A binder for this site on the DUF2730 domain-containing protein from Zoogloeaceae has to cover a long helical surface where leucines, isoleucines and a phenylalanine lie among charged and polar side chains. The chemical problem is to bury the greasy parts without leaving the neighbouring charges short of water or a partner. All structures and binding outcomes here were computed, and none was measured.

The target sequence: MDPKELQTWLSIINTVVIWAVAIYTWQANRNRVTNERISSLQGSLNARIESIGTDMDRRLDTHADRLSRVEKDLEHAPTHEDLKRLHARIDDLAGGIRGLEGEFKGANHTLQLIHGYLLQGKQ

The starting design, a 69-residue minibinder with two helices facing the target: SEEEDEEERERKIRRLRKVAEFLKNFAAFVASMLKENPDGPIAPLLRVYKRLAIKFRAFIQRLIRILES

Each variant was compared with the template, meaning the best design up to that point. Substitutions always refer to the binder.

The first variant, E8→R in helix 1, left predicted binding about the same. E8 had sat near the target's D91, a pairing of like charges. Arginine removed that mismatch but found no lasting partner, and the binder's R9 and K12 lost their contacts with target H87. The starting design remained the template.

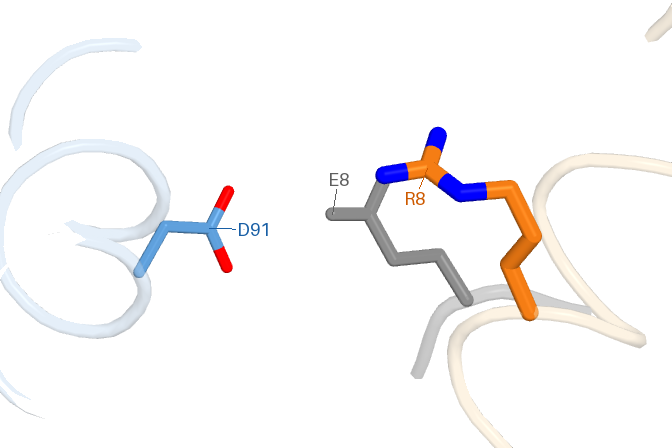
E8→R near target D91, with the old side chain in gray, the new one in orange and target residues in blue. Each close-up shows one of several predicted models, with close polar atoms joined by dashes; the description keeps to bonds found in a majority of the models.

E8→K likewise made little difference to predicted binding. Lysine did not settle against the target, and the hydrogen bond from binder K12 to target H87 again disappeared. Since neither positive residue helped, the repulsion from D91 probably cost little. Glutamate stayed.

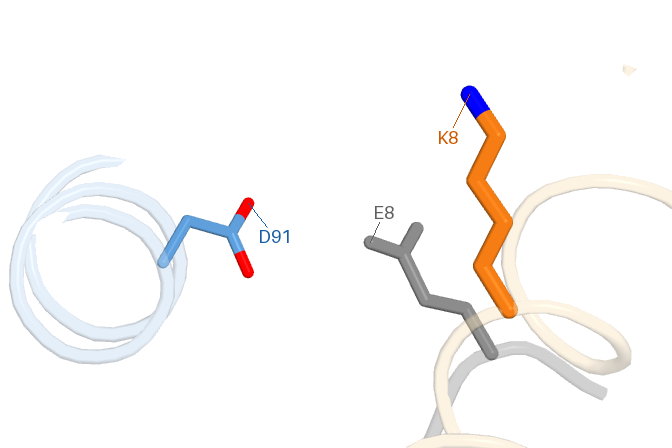
E8→K beside target D91.

With F56→L in helix 2, predicted binding was essentially unchanged. The phenylalanine had lain against target L60, I97, L100 and F104, whereas leucine reached only L100 and F104. Binder Y49 picked up target F104 and binder F59 picked up L93, while contacts with target H87 and L86 were lost. The aromatic ring seemed dispensable, but the substitution was not kept.

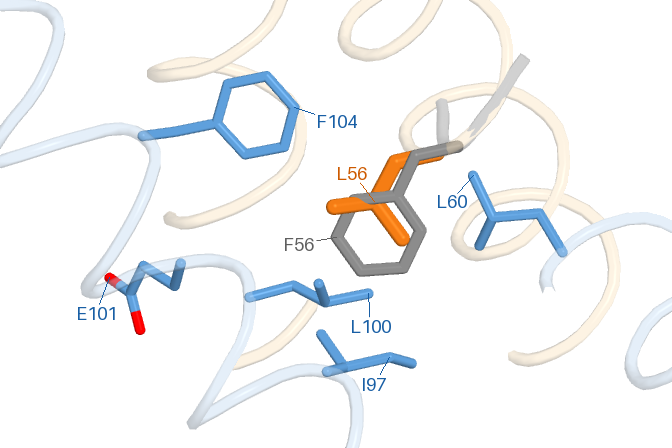
F56→L among target L60, I97, L100, E101 and F104.

L52→G, also in helix 2, was predicted to strengthen binding. Leucine had rested on target M56 and F104, and glycine only grazed those residues and L60. Binder Y49, however, now reached both M56 and F104, though a few contacts elsewhere dropped away. Glycine usually costs helix stability, so a plausible reading is that removing the side chain made room for the tyrosine to fit better. This variant became the template.

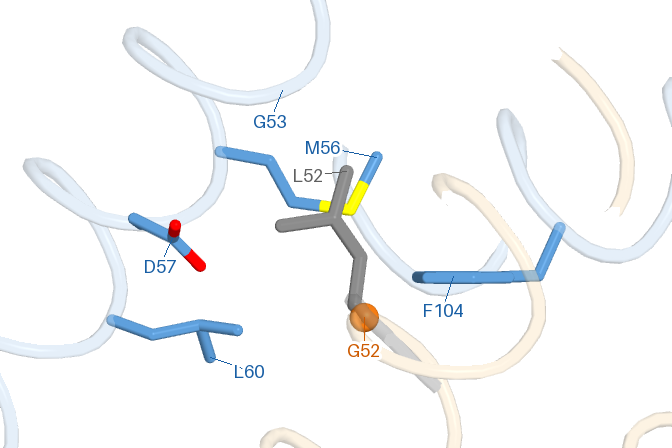
L52→G facing target G53, M56, D57, L60 and F104.

Combining F22→E, F26→Y and A53→E was predicted to diminish binding sharply, and no reliable complex emerged. In the template, all three binder residues touched target F104, with F22 also meeting K105 and N108, and F26 meeting A107, N108 and L111. Crowding carboxylates around a hydrophobic ring is likely to be costly, but this variant could not separate the three effects. It was dropped.

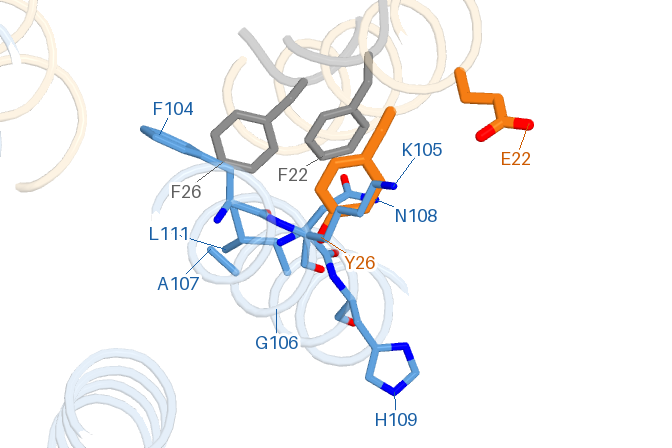
F26→Y and F22→E laid onto the template's pose, near target F104, K105, A107, N108 and L111.

Predicted binding held steady with L45→Y, early in helix 2. Leucine had touched target W19 and I49; tyrosine kept I49 and exchanged W19 for L111. Binder V48 and Y49 also gained contacts with target I49 and I52, respectively. The larger ring was accommodated without evident benefit, so leucine stayed.

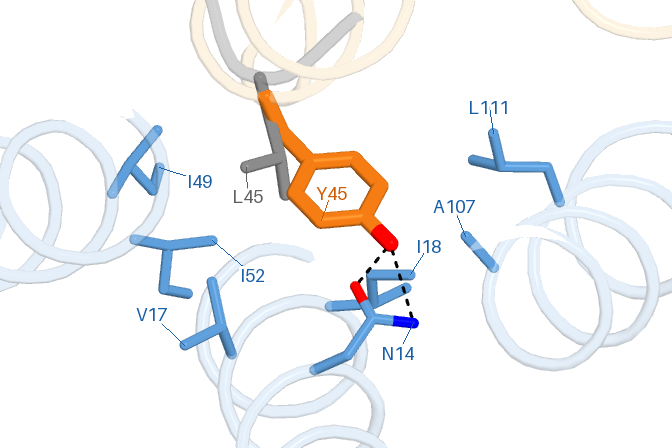
L45→Y with target V17, I49, I52, A107 and L111.

The I66→V variant, changed near the end of helix 2, was predicted to bind more tightly. Isoleucine had contacted target L67, E71 and L86, and valine, one carbon smaller, retained L67 and E71. Nothing new formed, so the contacts do not explain the gain. V66 was carried forward in the template.

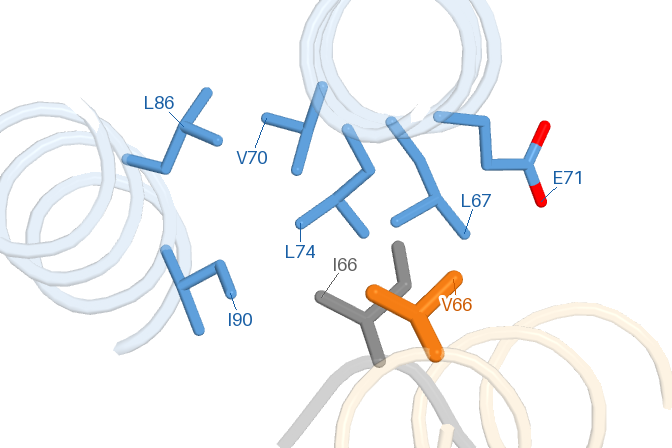
I66→V beside target L67, V70, E71, L74, L86 and I90.

L63→W was predicted to weaken binding. This helix 2 leucine had sat between target L67 and I90, while tryptophan left L67 and lay across I90, L93 and I97. New contacts also appeared far away, at binder M33, P41 and I42, suggesting that the bulky indole shifted the whole fit. Touching more of the target did not help, and the template kept leucine.

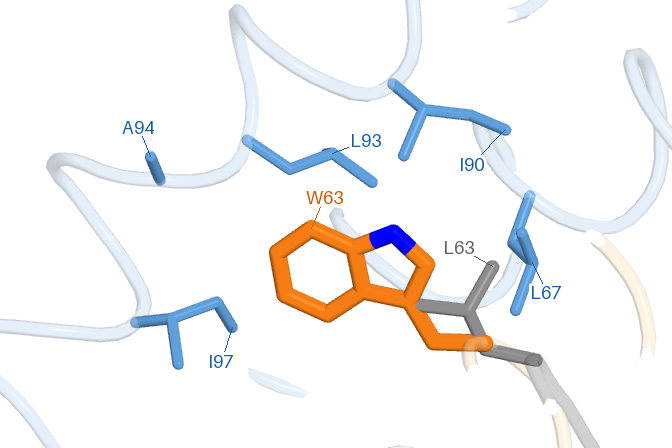
L63→W against target L67, I90, L93, A94 and I97.

Predicted binding was far weaker when L23→F, F59→W and L67→E were made together. Binder L23 had touched target F104, F59 had spanned target H63, A64, L67 and I97, and the binder's own L67 had covered I90. The variant could not be placed on the target with confidence and was discarded. Extra bulk or a charge against I90 might have been responsible, but none of these substitutions was tested alone.

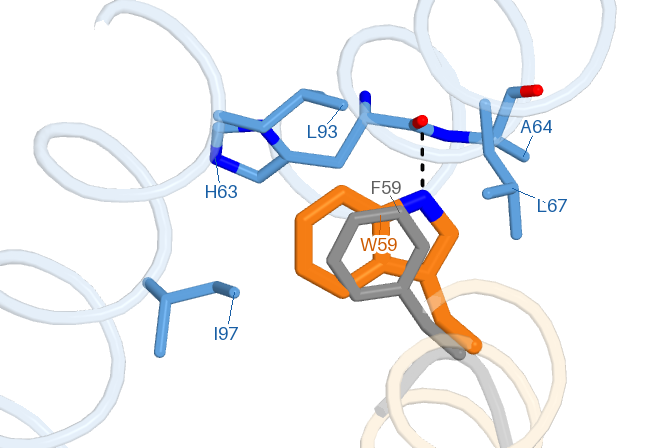
F59→W with target H63, A64, L67, L93 and I97.

L16→F in helix 1 was predicted to diminish binding severely. Leucine had only brushed target I97 in this template, yet with phenylalanine there was no dependable binding arrangement. So light a contact does not account for the loss. Perhaps the ring crowded the interface or disturbed the packing between the binder's helices. L16 was retained.

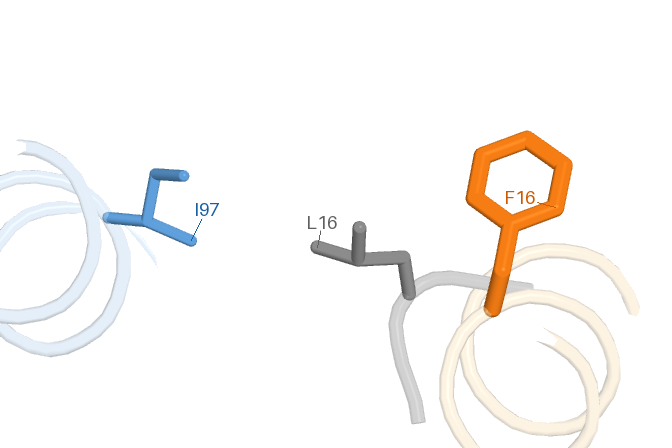
L16→F laid onto the template's pose, next to target I97.

E36→R, at the end of helix 1, had no appreciable effect on predicted binding. Glutamate had hydrogen-bonded to target H115, whereas arginine merely skimmed H115 and L119, and binder I42 gained a contact with target A20. That hydrogen bond, probably exposed to water, seemed to contribute little. The template was unchanged.

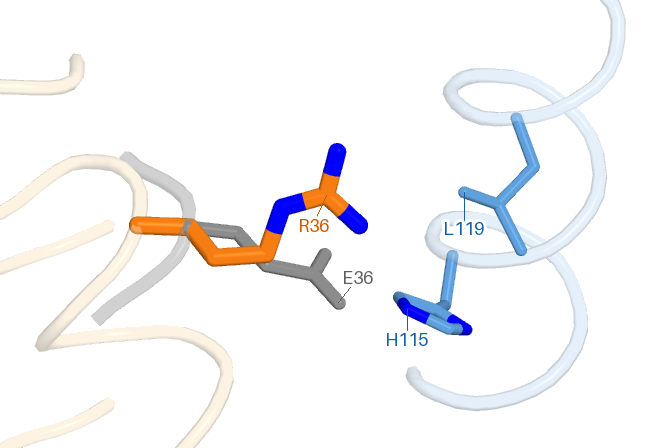
E36→R near target H115 and L119.

A variant carrying K12→A, R51→Q and F59→Y was predicted to bind much more weakly, with no trustworthy model of the complex. The first two substitutions removed the charges behind salt bridges to target D91 and D57, respectively. The third added a hydroxyl to the ring lying against target H63, A64, L67 and I97. Any of these could have mattered, and none was kept.

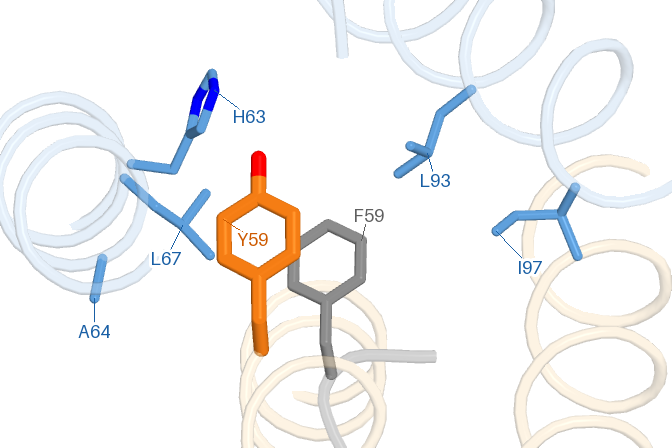
F59→Y among target H63, A64, L67, L93 and I97.

For R62→Q in helix 2, predicted binding was weaker. Arginine had leaned on target L67, hydrogen-bonded to S68 and formed a salt bridge with E71. Glutamine still touched L67 and hydrogen-bonded to E71, but lost S68 and the charge pairing. The bridge from binder R51 to target D57 also went. A long, positive side chain appeared to suit this spot better, and R62 stayed.

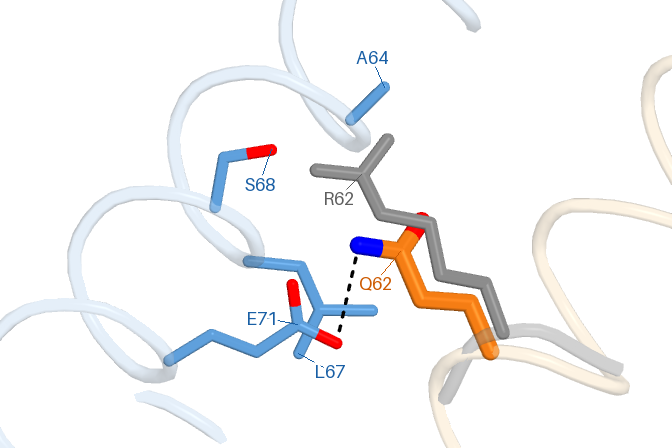
R62→Q facing target A64, L67, S68 and E71.

Together, V19→I, F56→L and F59→L were predicted to boost binding. In helix 1, I19 touched target E101 as valine had. L56 kept the phenylalanine's contacts with target L60, I97, L100 and F104, while L59 held H63, A64 and L67 but gave up I97. Binder V48 reached target G53, and V66 traded target L67 for I90. Binder R15, less favorably, left its salt bridge with E101 and sat near the like charge of R98.

Slimmer side chains on helix 2 may have let it seat better. F56→L alone had been neutral on an earlier template, however, and the other two were never isolated, so the credit belongs to the set. All three entered the template.

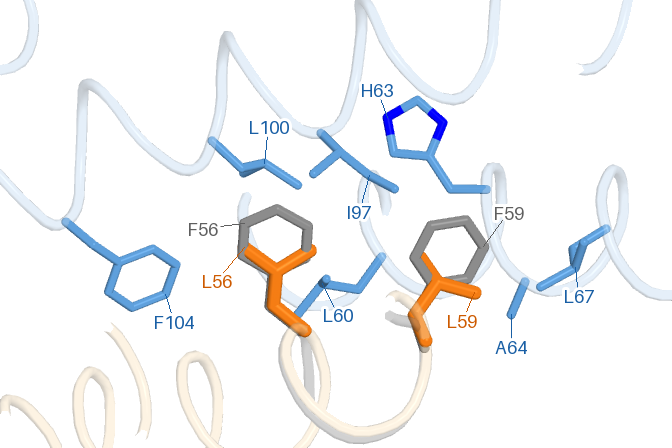
F56→L and F59→L along target L60, H63, A64, L67, I97, L100 and F104.

F26→N in helix 1 was predicted to weaken binding greatly. Phenylalanine had nestled among target F104, A107, N108 and L111, and the small, polar asparagine reached only N108. Binder Y49 gained L111 and a hydrogen bond to the backbone of F104, but lost target M56. The L16 contact with target I97 and the E36 bond to H115 vanished too. Uncovering the hydrophobic patch was the likely cost, and F26 was kept.

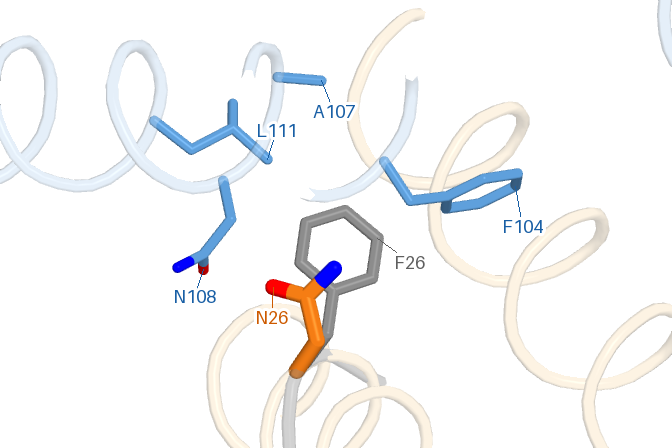
F26→N with target F104, A107, N108 and L111.

With F26→Y, predicted binding was again far weaker. Tyrosine preserved contacts with target F104, N108 and L111 but lost A107, and binder L16 came away from I97. Taken with the asparagine result, this suggested a snug, nonpolar site with little tolerance for even an added hydroxyl. This substitution could also have been enough to undo the earlier combination containing it. The template stood.

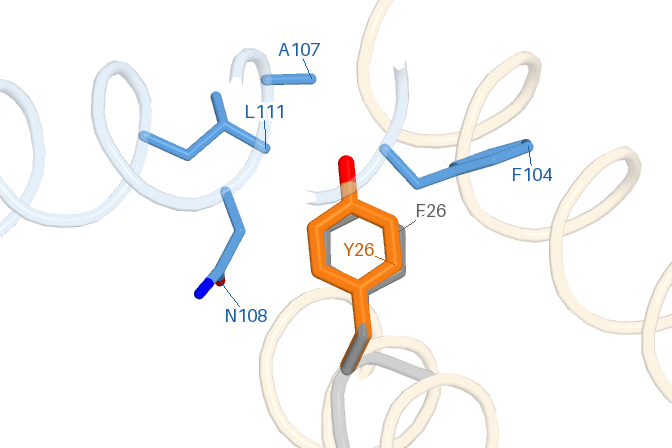
F26→Y with target F104, A107, N108 and L111.

P44→E, at the start of helix 2, left predicted binding much as it was. Proline and glutamate both touched target I49, presumably leaving the carboxylate free to face water. The substitution was not adopted.

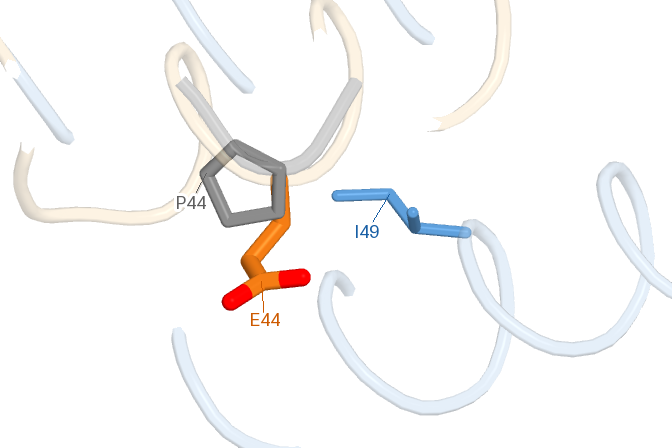
P44→E next to target I49.

The combination of F26→N, R51→I and L63→K was predicted to bind far more weakly and gave no credible docked structure. It removed the ring from the target's F104 patch, took away the partner of D57 and put a charge where leucine had met target L67. F26→N had been very damaging alone, so little could be inferred about the other two. None was carried forward.

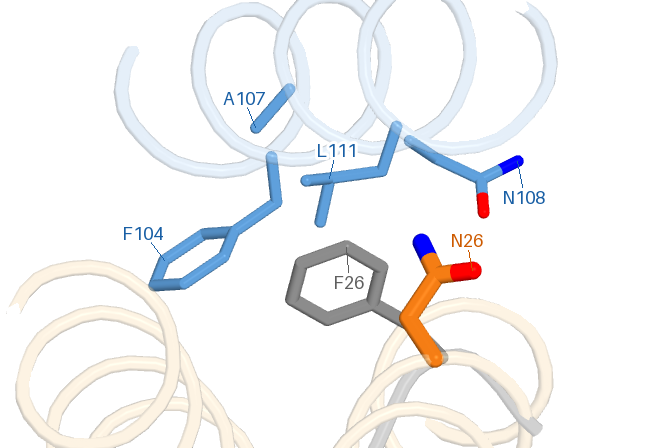
F26→N laid onto the template's pose, by target F104, A107, N108 and L111.

The best design overall carried V19→I, L52→G, F56→L, F59→L and I66→V. It was predicted to bind far more tightly than the starting design, and its interface was modelled with confidence.

Its sequence: SEEEDEEERERKIRRLRKIAEFLKNFAAFVASMLKENPDGPIAPLLRVYKRGAIKLRALIQRLIRVLES

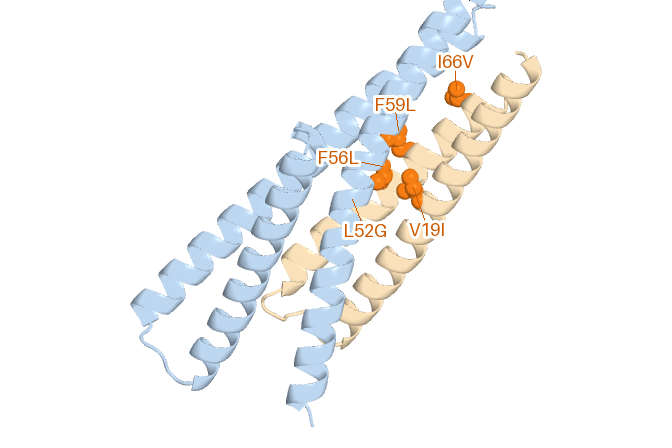
The final complex, with the target in pale blue, the binder in pale orange and the side chains that differ from the start as orange spheres.

For this target, the predictions favor a binder that covers the patch around F104, A107, N108 and L111, with phenylalanine at binder position 26 as the clearest requirement. Binder F22, L23, F29 and Y49 surround that contact, though none was varied alone. Along helix 2, the predictions favor modest side chains: glycine at 52, valine at 66, leucine at 63, and leucines at 56 and 59 in combination with I19.

Among the binder's charges, R62 opposite target S68 and E71 has the most direct support. K12 facing D91, and R51 and K55 facing D57, form modelled salt bridges whose individual worth is unknown. Positions 8, 36, 44 and 45 tolerated the substitutions tried. The changes to avoid, by these predictions, are a polar group at 26, a bulky aromatic at 16 or 63, and loss of the positive charge at 62.